Nanobody mutants against a Clostridium ATP-cone domain-containing protein

The target is an ATP-cone domain-containing protein from Clostridium, possibly a single domain of it: MVVSKKTGKKEEFDISKVRRSIANAGSDCNIMLTESDLLNVCRMIENTMKAMEKEETSSYEIFGLVVFKLRELNYTEVVHSYIRGALGITK

The starting binder is a nanobody, numbered sequentially along its chain: QLQLVESGGGLVQAGGSLRLSCTASGSTELMGWFRQGPGKEREFVAVIVVDTGLTYYVDSVKGRFTISRDNAKNTLYLQMNSLKSEDTAVYYCAAVSPDEDKAKYWGKGTRVTVSS

This is the structural model for those sequences.
């Protein structure tokens, strides 16, 4: 599956980038997600993307999936940290 | 440089409604609302993904607040119903530009005061 950027760039979907983004969001709010938790969230995201049967998606569609799945797992502070990173102050 | 101008804040009684607006001077990819209550840190309220229309809300406002966007006007809205005193805060619009750096922007904020 290919991730499209609004700049016209296309990248191959890389779940490890998503995993790192989630881990960083946790670290930024002093919550250490276990490897098991990260694997579970990433598996849920991958399964959802497969069920969509799309050849192309956007980085902000992926953002929405991450927010939704972290919410389902009650990682509220991590969700807010993740959103803050995407929308918040640039440093 | 993207500019965000909020409006619609004011004084309202508990149980009342208010609609906030935020007009962006250019294109955006992701927009949202944050708020800062007295003596508190700025907290997430709602976000919308511009090109898909996907939305997400903090639990405390879910079912009471609705985020929406008029793409033709580059205007973000927050409809706030069943307001509570704990909703008292300065509300900030935030956005991400689609430009090369994906720069992040904030408005100056609009004050909402909910009286009991």
């Amino acid at each position: 599956m290919v991730v499209s950027k609004k700049t016209g760039k296309k990248e191959e979907f890389d779940i490890s980038k998503v995993r790192r983004s989630i881990a960083n969001a946790g670290s930024d709010c002093n919550i250490m997600l276990t490897e098991s938790d990260l694997l579970n969230v990433c598996r849920m995201i991958e399964n959802t993307m497969k069920a969509m049967e799309k050849e192309e998606t956007s980085s902000y569609e992926i953002f929405g999936l991450v927010v939704f799945k972290l919410r389902e797992l009650n990682y509220t502070e991590v969700v807010h940290s993740y959103i803050r990173g995407a929308l918040g102050i640039t440093k | 440089q993207l500019q965000l101008v909020e409006s619609g804040g004011g004084l309202v009684q508990a149980g009342g409604s208010l609609r906030l607006s935020c007009t962006a001077s250019g294109s955006t990819e992701l927009m949202g609302w944050f708020r800062q209550g007295p003596g508190k840190e700025r907290e997430f309220v709602a976000v919308i993904v511009v090109d898909t229309g996907l939305t997400y809300y903090v639990d405390s406002v879910k079912g009471r607040f609705t985020i929406s966007r008029d793409n033709a006007k580059n205007t973000l809205y927050l409809q706030m119903n069943s307001l509570k005193s704990e909703d008292t805060a300065v509300y900030y619009c935030a956005a991400v530009s689609p430009d090369e750096d994906k720069a992040k922007y904030w408005g100056k904020g609009t004050r909402v005061t909910v009286s009991s």

All structures and binding outcomes here are computer predictions, not measurements.

The first mutant changes binder aspartate 51 to lysine, leucine 54 to phenylalanine and lysine 102 to aspartate. Asp51 grazes target Lys6, Leu54 has no lasting contact, and Lys102 brushes target Tyr60. Grafting these mutations onto the starting design greatly improves its predicted grip, and the mutant becomes the current lead. Phe54 now lies against target Gly64 and Val67, Asp102 meets target Lys6, and Lys51 finds no steady partner. The aromatic ring plausibly covers the helix surface left open by glycine, and an acid should suit the nearby lysine, though their contributions cannot be separated.

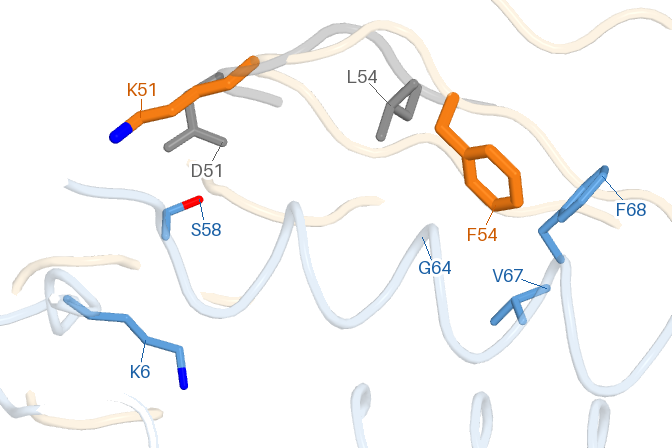
Leucine 54 to phenylalanine and aspartate 51 to lysine, with old side chains gray, new ones orange, and target residues including Lys6, Gly64 and Val67 blue. Each close-up shows one of several predicted models, with close polar atoms joined by dashes; a bond that most other predictions lack is treated as absent in the text.

The next mutant changes valine 47 to tryptophan, phenylalanine 54 to arginine and aspartate 102 to leucine. On the target, Val47 contacts Ile83, Phe54 covers Gly64 and Val67, and Asp102 meets Lys6. Given these mutations, binding is expected to fall far short of the current lead. No reliable complex emerges. Crowding at 47 or a charge against the nonpolar patch at 54 could be responsible.

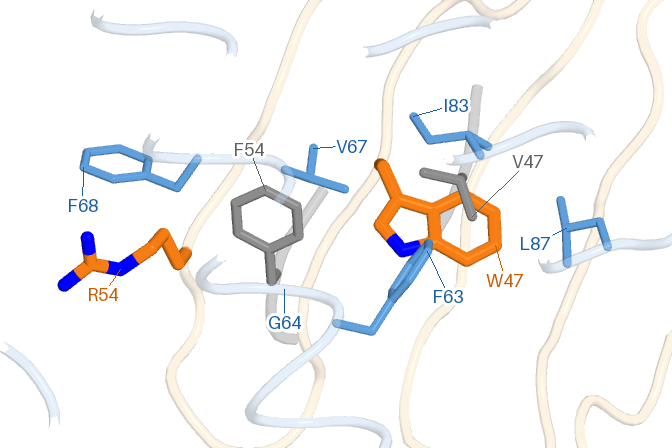
Valine 47 to tryptophan and phenylalanine 54 to arginine, with target Gly64, Val67 and Ile83.

Phenylalanine 54 to tryptophan comes with tyrosine 56 to glutamate and aspartate 102 to leucine. Phe54 and Asp102 have the partners just described, while Tyr56 rests among target Val67, Arg71, Val79 and Ile83. When it comes to this set, predicted binding gets much worse. The binder cannot be placed with confidence, perhaps because glutamate is a poor substitute for a ring among mostly hydrophobic neighbours.

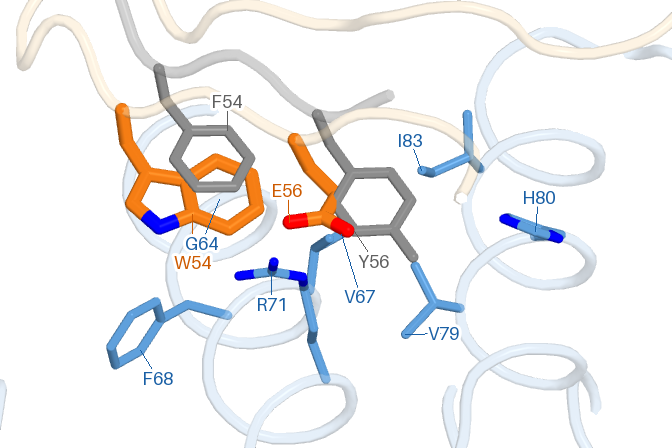
Tyrosine 56 to glutamate and phenylalanine 54 to tryptophan, with target Val67, Arg71, Val79 and Ile83.

Another mutant changes glutamate 29 to glutamine, valine 96 to threonine and serine 97 to threonine. Glu29 leans on target Tyr60, Val96 contacts target Leu87, and Ser97 grazes target Lys6. Adding these to the current lead loosens its modelled grip. Gln29 and Thr96 keep that packing and both hydrogen-bond to target Tyr60, but binder Asp102 leaves target Lys6. The new bonds may not repay the loss of a negative charge and the burial of a more polar side chain.

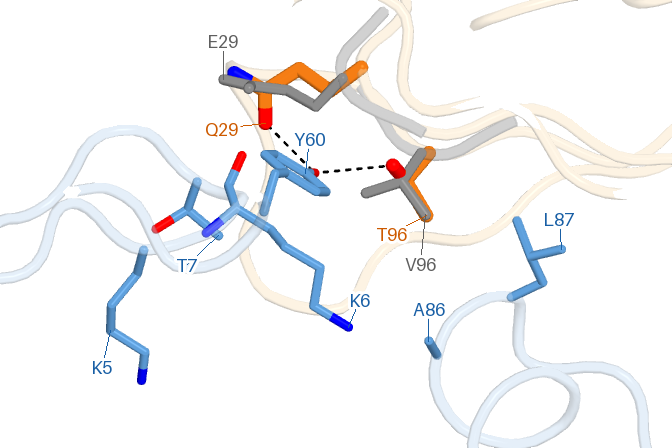
Valine 96 to threonine and glutamate 29 to glutamine, with target Lys6, Tyr60 and Leu87.

Glycine 32 to leucine is combined with tyrosine 56 to aspartate and alanine 94 to tyrosine. Gly32 just reaches target Leu87, Ala94 skims target Leu87 and Ile89, and Tyr56 occupies its largely hydrophobic site. This mutant is expected to bind far more weakly than the current lead. Its placement is unresolved, but both the lost ring and added bulk around target Leu87 are plausible costs.

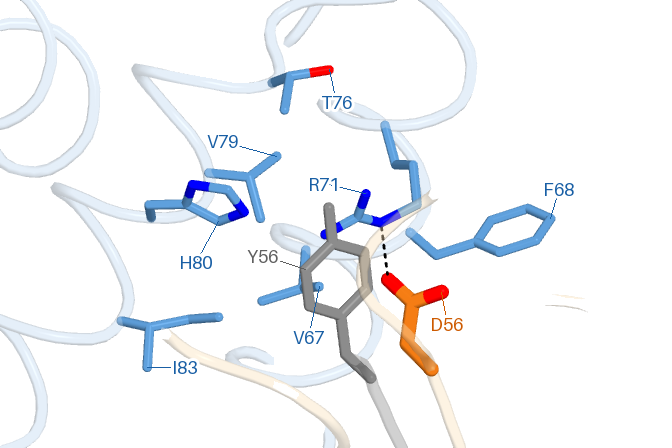
Tyrosine 56 to aspartate, with target Val67, Arg71, Val79 and Ile83.

Next come phenylalanine 54 to tyrosine, alanine 95 to proline and valine 96 to alanine. Phe54 covers target Gly64 and Val67, while Val96 and, marginally, Ala95 touch target Leu87. With these mutations, computed binding gets much worse. There is no dependable structure to inspect. Proline may distort the strand leading into the binder's third binding loop, and alanine offers less packing surface than valine.

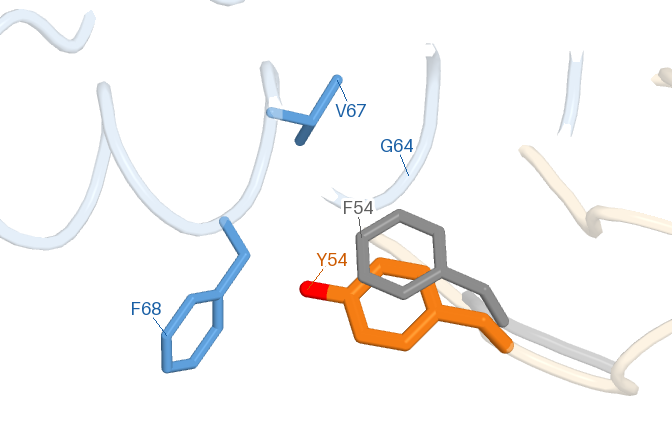
Phenylalanine 54 to tyrosine, overlaid on the earlier design's pose, with target Gly64, Val67 and Phe68.

Proline 98 to glycine is tried alone, at a position that lightly touches target Lys6 and Thr7. Grafting it onto the current lead improves the predicted grip, and it is carried forward. Gly98 still only grazes target Lys6, which now contacts binder Glu29 in place of Asp102. Binder Leu30 and Val96 lose their packing against target Ala86 and Leu87, respectively. These contacts do not explain the gain, though a freer backbone may let the loop settle more comfortably.

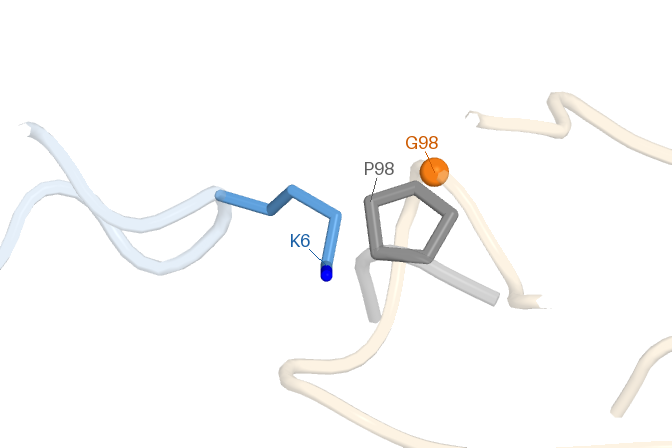
Proline 98 to glycine, with target Lys6.

The following mutant changes lysine 51 to glutamate, aspartate 99 to glutamate and aspartate 101 to glycine. Lys51 and Asp99 lack steady partners, whereas Asp101 forms a salt bridge with target Lys6. Given these mutations, the mutant is expected to surpass the current lead in binding, and it takes over. Glu51 hydrogen-bonds to target Ser58, while Glu99 and Gly101 make only glancing contact. Binder Val47, Val96 and Asp102 pick up target Phe63, Leu87 and Tyr60, respectively, as binder Leu30 leaves Leu87. The new bond and repacking may together outweigh the lost salt bridge.

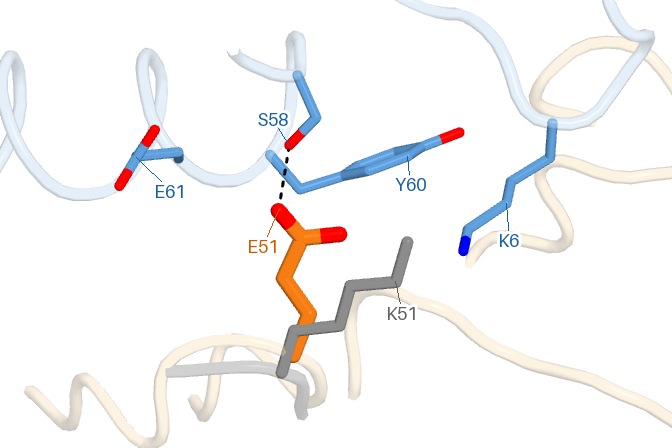
Lysine 51 to glutamate, with target Lys6, Ser58, Tyr60 and Glu61.

Valine 49 to leucine is joined by glutamate 51 to aspartate and glycine 101 to glutamate. On the target, Val49 sits against Tyr60 and Phe63, Glu51 bonds to Ser58, and Gly101 brushes Thr7. For this combination, predicted binding gets much worse. Leu49 keeps the same partners, and Asp51 and Glu101 form salt bridges with target Lys6 and Lys9, respectively. However, the Ser58 bond disappears, and binder Val47, Thr52 and Phe54 lose target Phe63, Glu61 and Phe68, in that order. The larger residue at 49 may prop the surfaces apart.

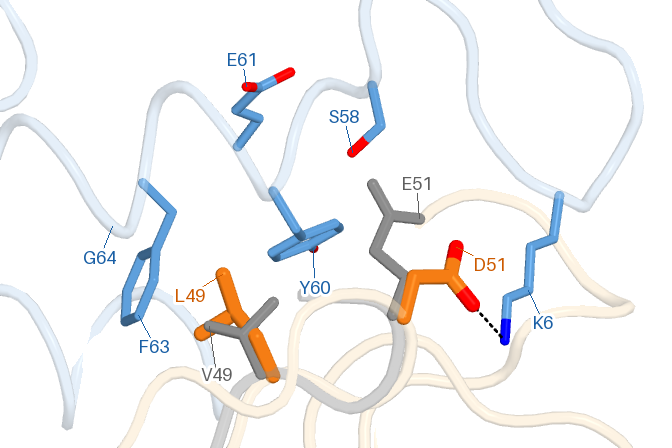
Valine 49 to leucine and glutamate 51 to aspartate, with target Lys6, Ser58, Tyr60 and Phe63.

Another set is glutamate 29 to glutamine, valine 49 to isoleucine and glutamate 51 to lysine. On the target, Glu29 touches Lys6 and Tyr60, Val49 meets Tyr60 and Phe63, and Glu51 bonds to Ser58. Putting these into the current lead sharply loosens its modelled grip. Gln29 loses Lys6, and Lys51 merely skims target Glu61. Ile49 retains its partners, but binder Val47, Thr52 and Phe54 shed the same contacts as in the Leu49 mutant. This again suggests limited room at 49, although removing the acids may also matter.

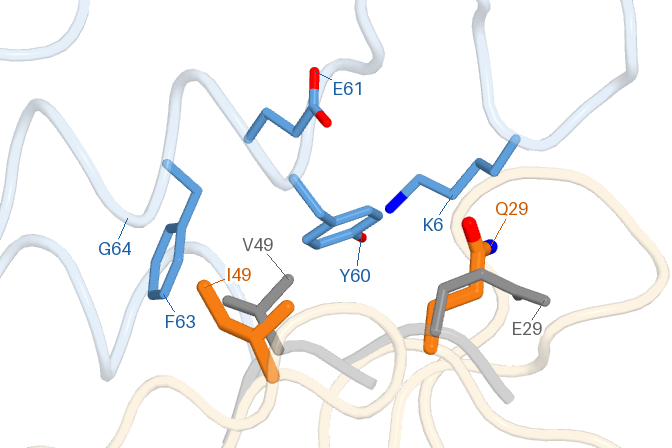
Valine 49 to isoleucine and glutamate 29 to glutamine, with target Lys6, Tyr60 and Phe63.

Threonine 52 to serine accompanies tyrosine 56 to glycine and aspartate 102 to isoleucine. Thr52 contacts target Glu61, Tyr56 lies between target Val67 and Ile83, and Asp102 hydrogen-bonds to target Tyr60. The mutant is expected to fall far below the current lead in binding. No trustworthy arrangement is found. Glycine would leave the ring's site empty, and isoleucine's side chain cannot make the hydrogen bond.

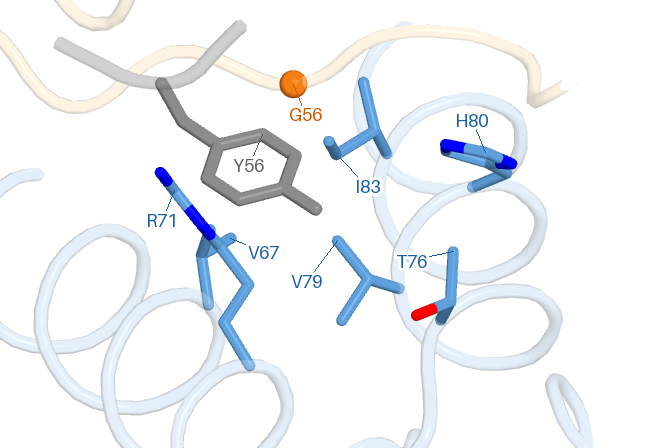
Tyrosine 56 to glycine, with target Val67, Arg71, Val79 and Ile83.

Valine 96 to isoleucine is tested by itself, altering a residue that rests on target Leu87. With this mutation, computed binding gets much worse. Ile96 reaches target Ala86 as well as Leu87, but binder Asp102 loses both its hydrogen bond and its packing with target Tyr60, which bonds instead to the backbone of binder Gly101. A single extra methylene group appears enough to push the loop into a less favorable arrangement.

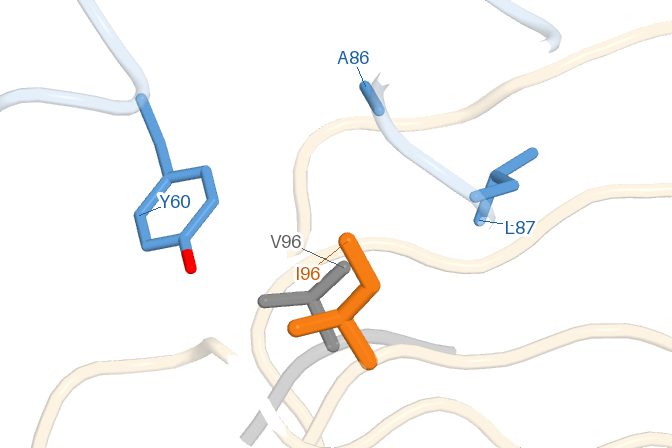
Valine 96 to isoleucine, with target Tyr60, Ala86 and Leu87.

The next mutant carries glutamate 29 to phenylalanine, glutamate 51 to threonine and glycine 98 to tyrosine. On the target, Glu29 contacts Lys6 and Tyr60, Glu51 bonds to Ser58, and Gly98 skims Lys6, Thr7 and Tyr60. Grafting these onto the current lead greatly weakens its predicted hold. The binding geometry is uncertain, but the new rings may crowd the area around target Lys6 just as nearby acids are removed.

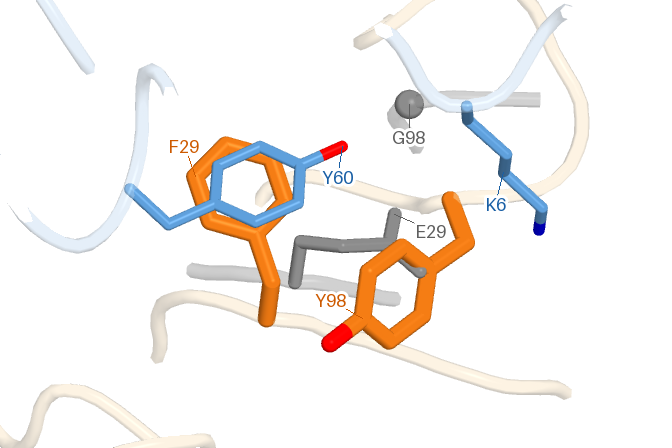
Glutamate 29 to phenylalanine and glycine 98 to tyrosine, with target Lys6 and Tyr60.

Glutamate 29 to glutamine and glutamate 51 to lysine are now combined with threonine 52 to serine. The glutamates engage target Lys6, Tyr60 and Ser58 as before, and Thr52 rests on target Glu61. Given these mutations, binding is expected to trail the current lead by a wide margin. Gln29 keeps only Tyr60, Lys51 has no lasting partner, and Ser52 hardly reaches Glu61. Binder Asp102 also shifts from target Tyr60 to Lys6. Since Val49 is unchanged here, disturbing this polar region seems costly in its own right.

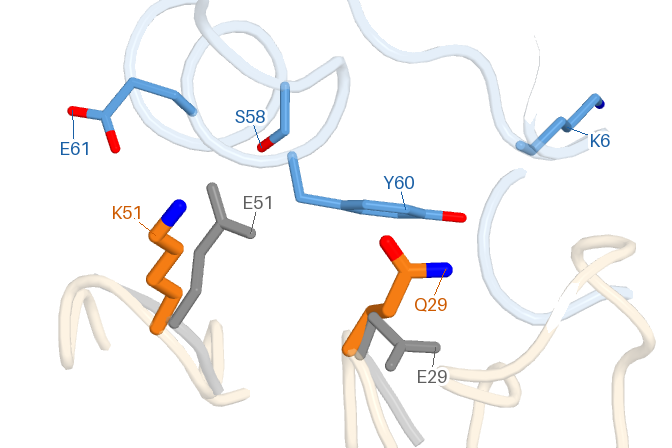
Glutamate 29 to glutamine and glutamate 51 to lysine, with target Lys6, Ser58, Tyr60 and Glu61.

Tyrosine 56 to glutamine comes with alanine 95 to serine and lysine 104 to serine. Tyr56 fills its usual site, Ala95 grazes target Leu87, and Lys104 lies along target Leu87 and Gly88. When it comes to these mutations, predicted binding gets far worse. No convincing complex forms, possibly because smaller polar residues at 56 and 104 remove packing from separate parts of the interface.

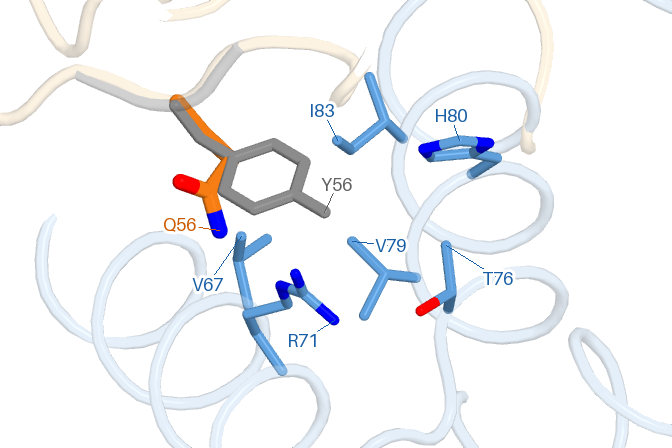
Tyrosine 56 to glutamine, overlaid on the earlier design's pose, with target Val67, Arg71, Val79 and Ile83.

Another mutant changes tyrosine 56 to phenylalanine, valine 96 to phenylalanine and glutamate 99 to tyrosine. On the target, Tyr56 contacts Arg71 and its hydrophobic neighbours, Val96 meets Leu87, and Glu99 brushes Lys6 and Thr7. Adding these to the current lead greatly loosens its modelled grip, and the binder's position is unresolved. Given the Ile96 result, bulk at 96 is a likely cause, so the value of the Tyr56 hydroxyl remains unknown.

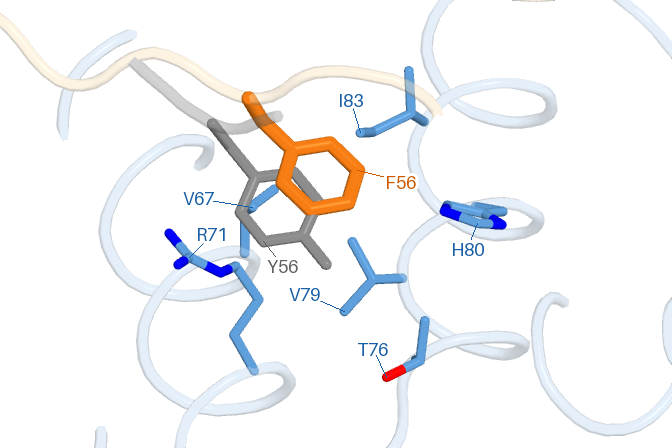
Tyrosine 56 to phenylalanine, with target Val67, Arg71, Val79 and Ile83.

Glutamate 29 to phenylalanine is tried with phenylalanine 54 to leucine and lysine 104 to serine. On the target, Glu29 touches Lys6 and Tyr60, Phe54 covers Gly64, Val67 and Phe68, and Lys104 meets Leu87 and Gly88. The mutant is expected to bind far less well than the current lead. Its contacts cannot be read reliably. Leu54 had no steady partner in the starting design, so losing the ring probably contributes.

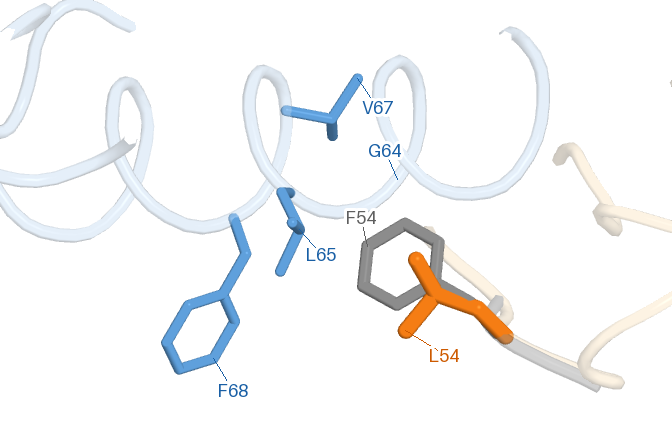
Phenylalanine 54 to leucine, overlaid on the earlier design's pose, with target Gly64, Val67 and Phe68.

Leucine 30 to glutamine is combined with tyrosine 56 to arginine and aspartate 102 to tyrosine. On the target, Leu30 lies against Tyr60 and Phe63, Tyr56 contacts Val67, Arg71, Val79 and Ile83, and Asp102 bonds to Tyr60. With this set, computed binding gets much worse. No credible binding mode appears. Arg56 could repel target Arg71, while the other mutations may disturb the fit around target Tyr60.

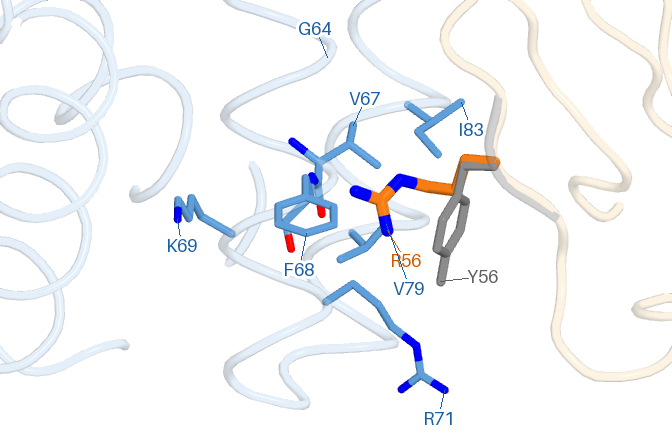
Tyrosine 56 to arginine, overlaid on the earlier design's pose, with target Val67, Arg71, Val79 and Ile83.

The best design overall is the eighth mutant, which is predicted to bind far better than the start. It differs from the start by aspartate 51 to glutamate, leucine 54 to phenylalanine, proline 98 to glycine, aspartate 99 to glutamate, aspartate 101 to glycine and lysine 102 to aspartate, and its interface is modelled with confidence.

Its sequence is: QLQLVESGGGLVQAGGSLRLSCTASGSTELMGWFRQGPGKEREFVAVIVVETGFTYYVDSVKGRFTISRDNAKNTLYLQMNSLKSEDTAVYYCAAVSGEEGDAKYWGKGTRVTVSS

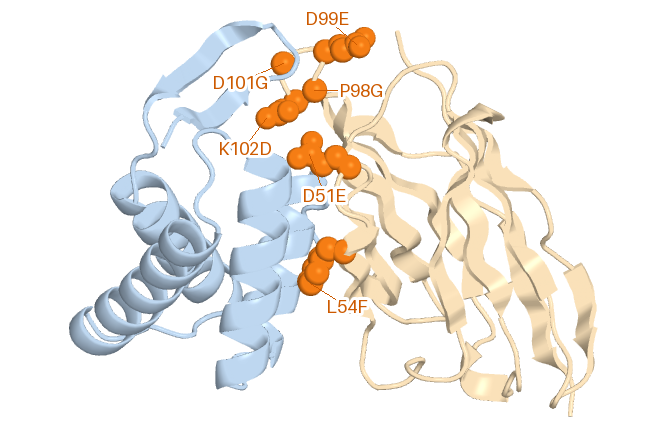
The whole final complex, with the target pale blue, the binder pale orange and side chains that differ from the start as orange spheres.

The predictions favor a binder that covers this target's helices with closely fitted nonpolar side chains. Binder Phe54 lies over target Gly64, Val67 and Phe68, and binder Tyr56 sits among target Val67, Arg71, Val79 and Ile83. Binder Leu30 and Val49 meet target Tyr60 and Phe63, Val47 spans target Phe63 and Ile83, and Val96 and Lys104 rest on target Leu87. Binder Phe34, Phe44 and Trp106 add packing, and Asp59 forms a salt bridge with target Arg71, though these positions are never varied.

Around that core, the predictions favor acids at binder positions 29, 51 and 102, facing target Lys6, Ser58 and Tyr60, and glycine over proline at 98. They disfavor extra bulk at 96 and probably at 49, polar or very small replacements for the rings at 54 and 56, and removal of those acids. Only the mutations to Gly98 and Ile96 are tested alone, so the other preferences are inferred from combinations. An added hydrogen bond or salt bridge does not by itself improve predicted binding when the surrounding fit is disturbed.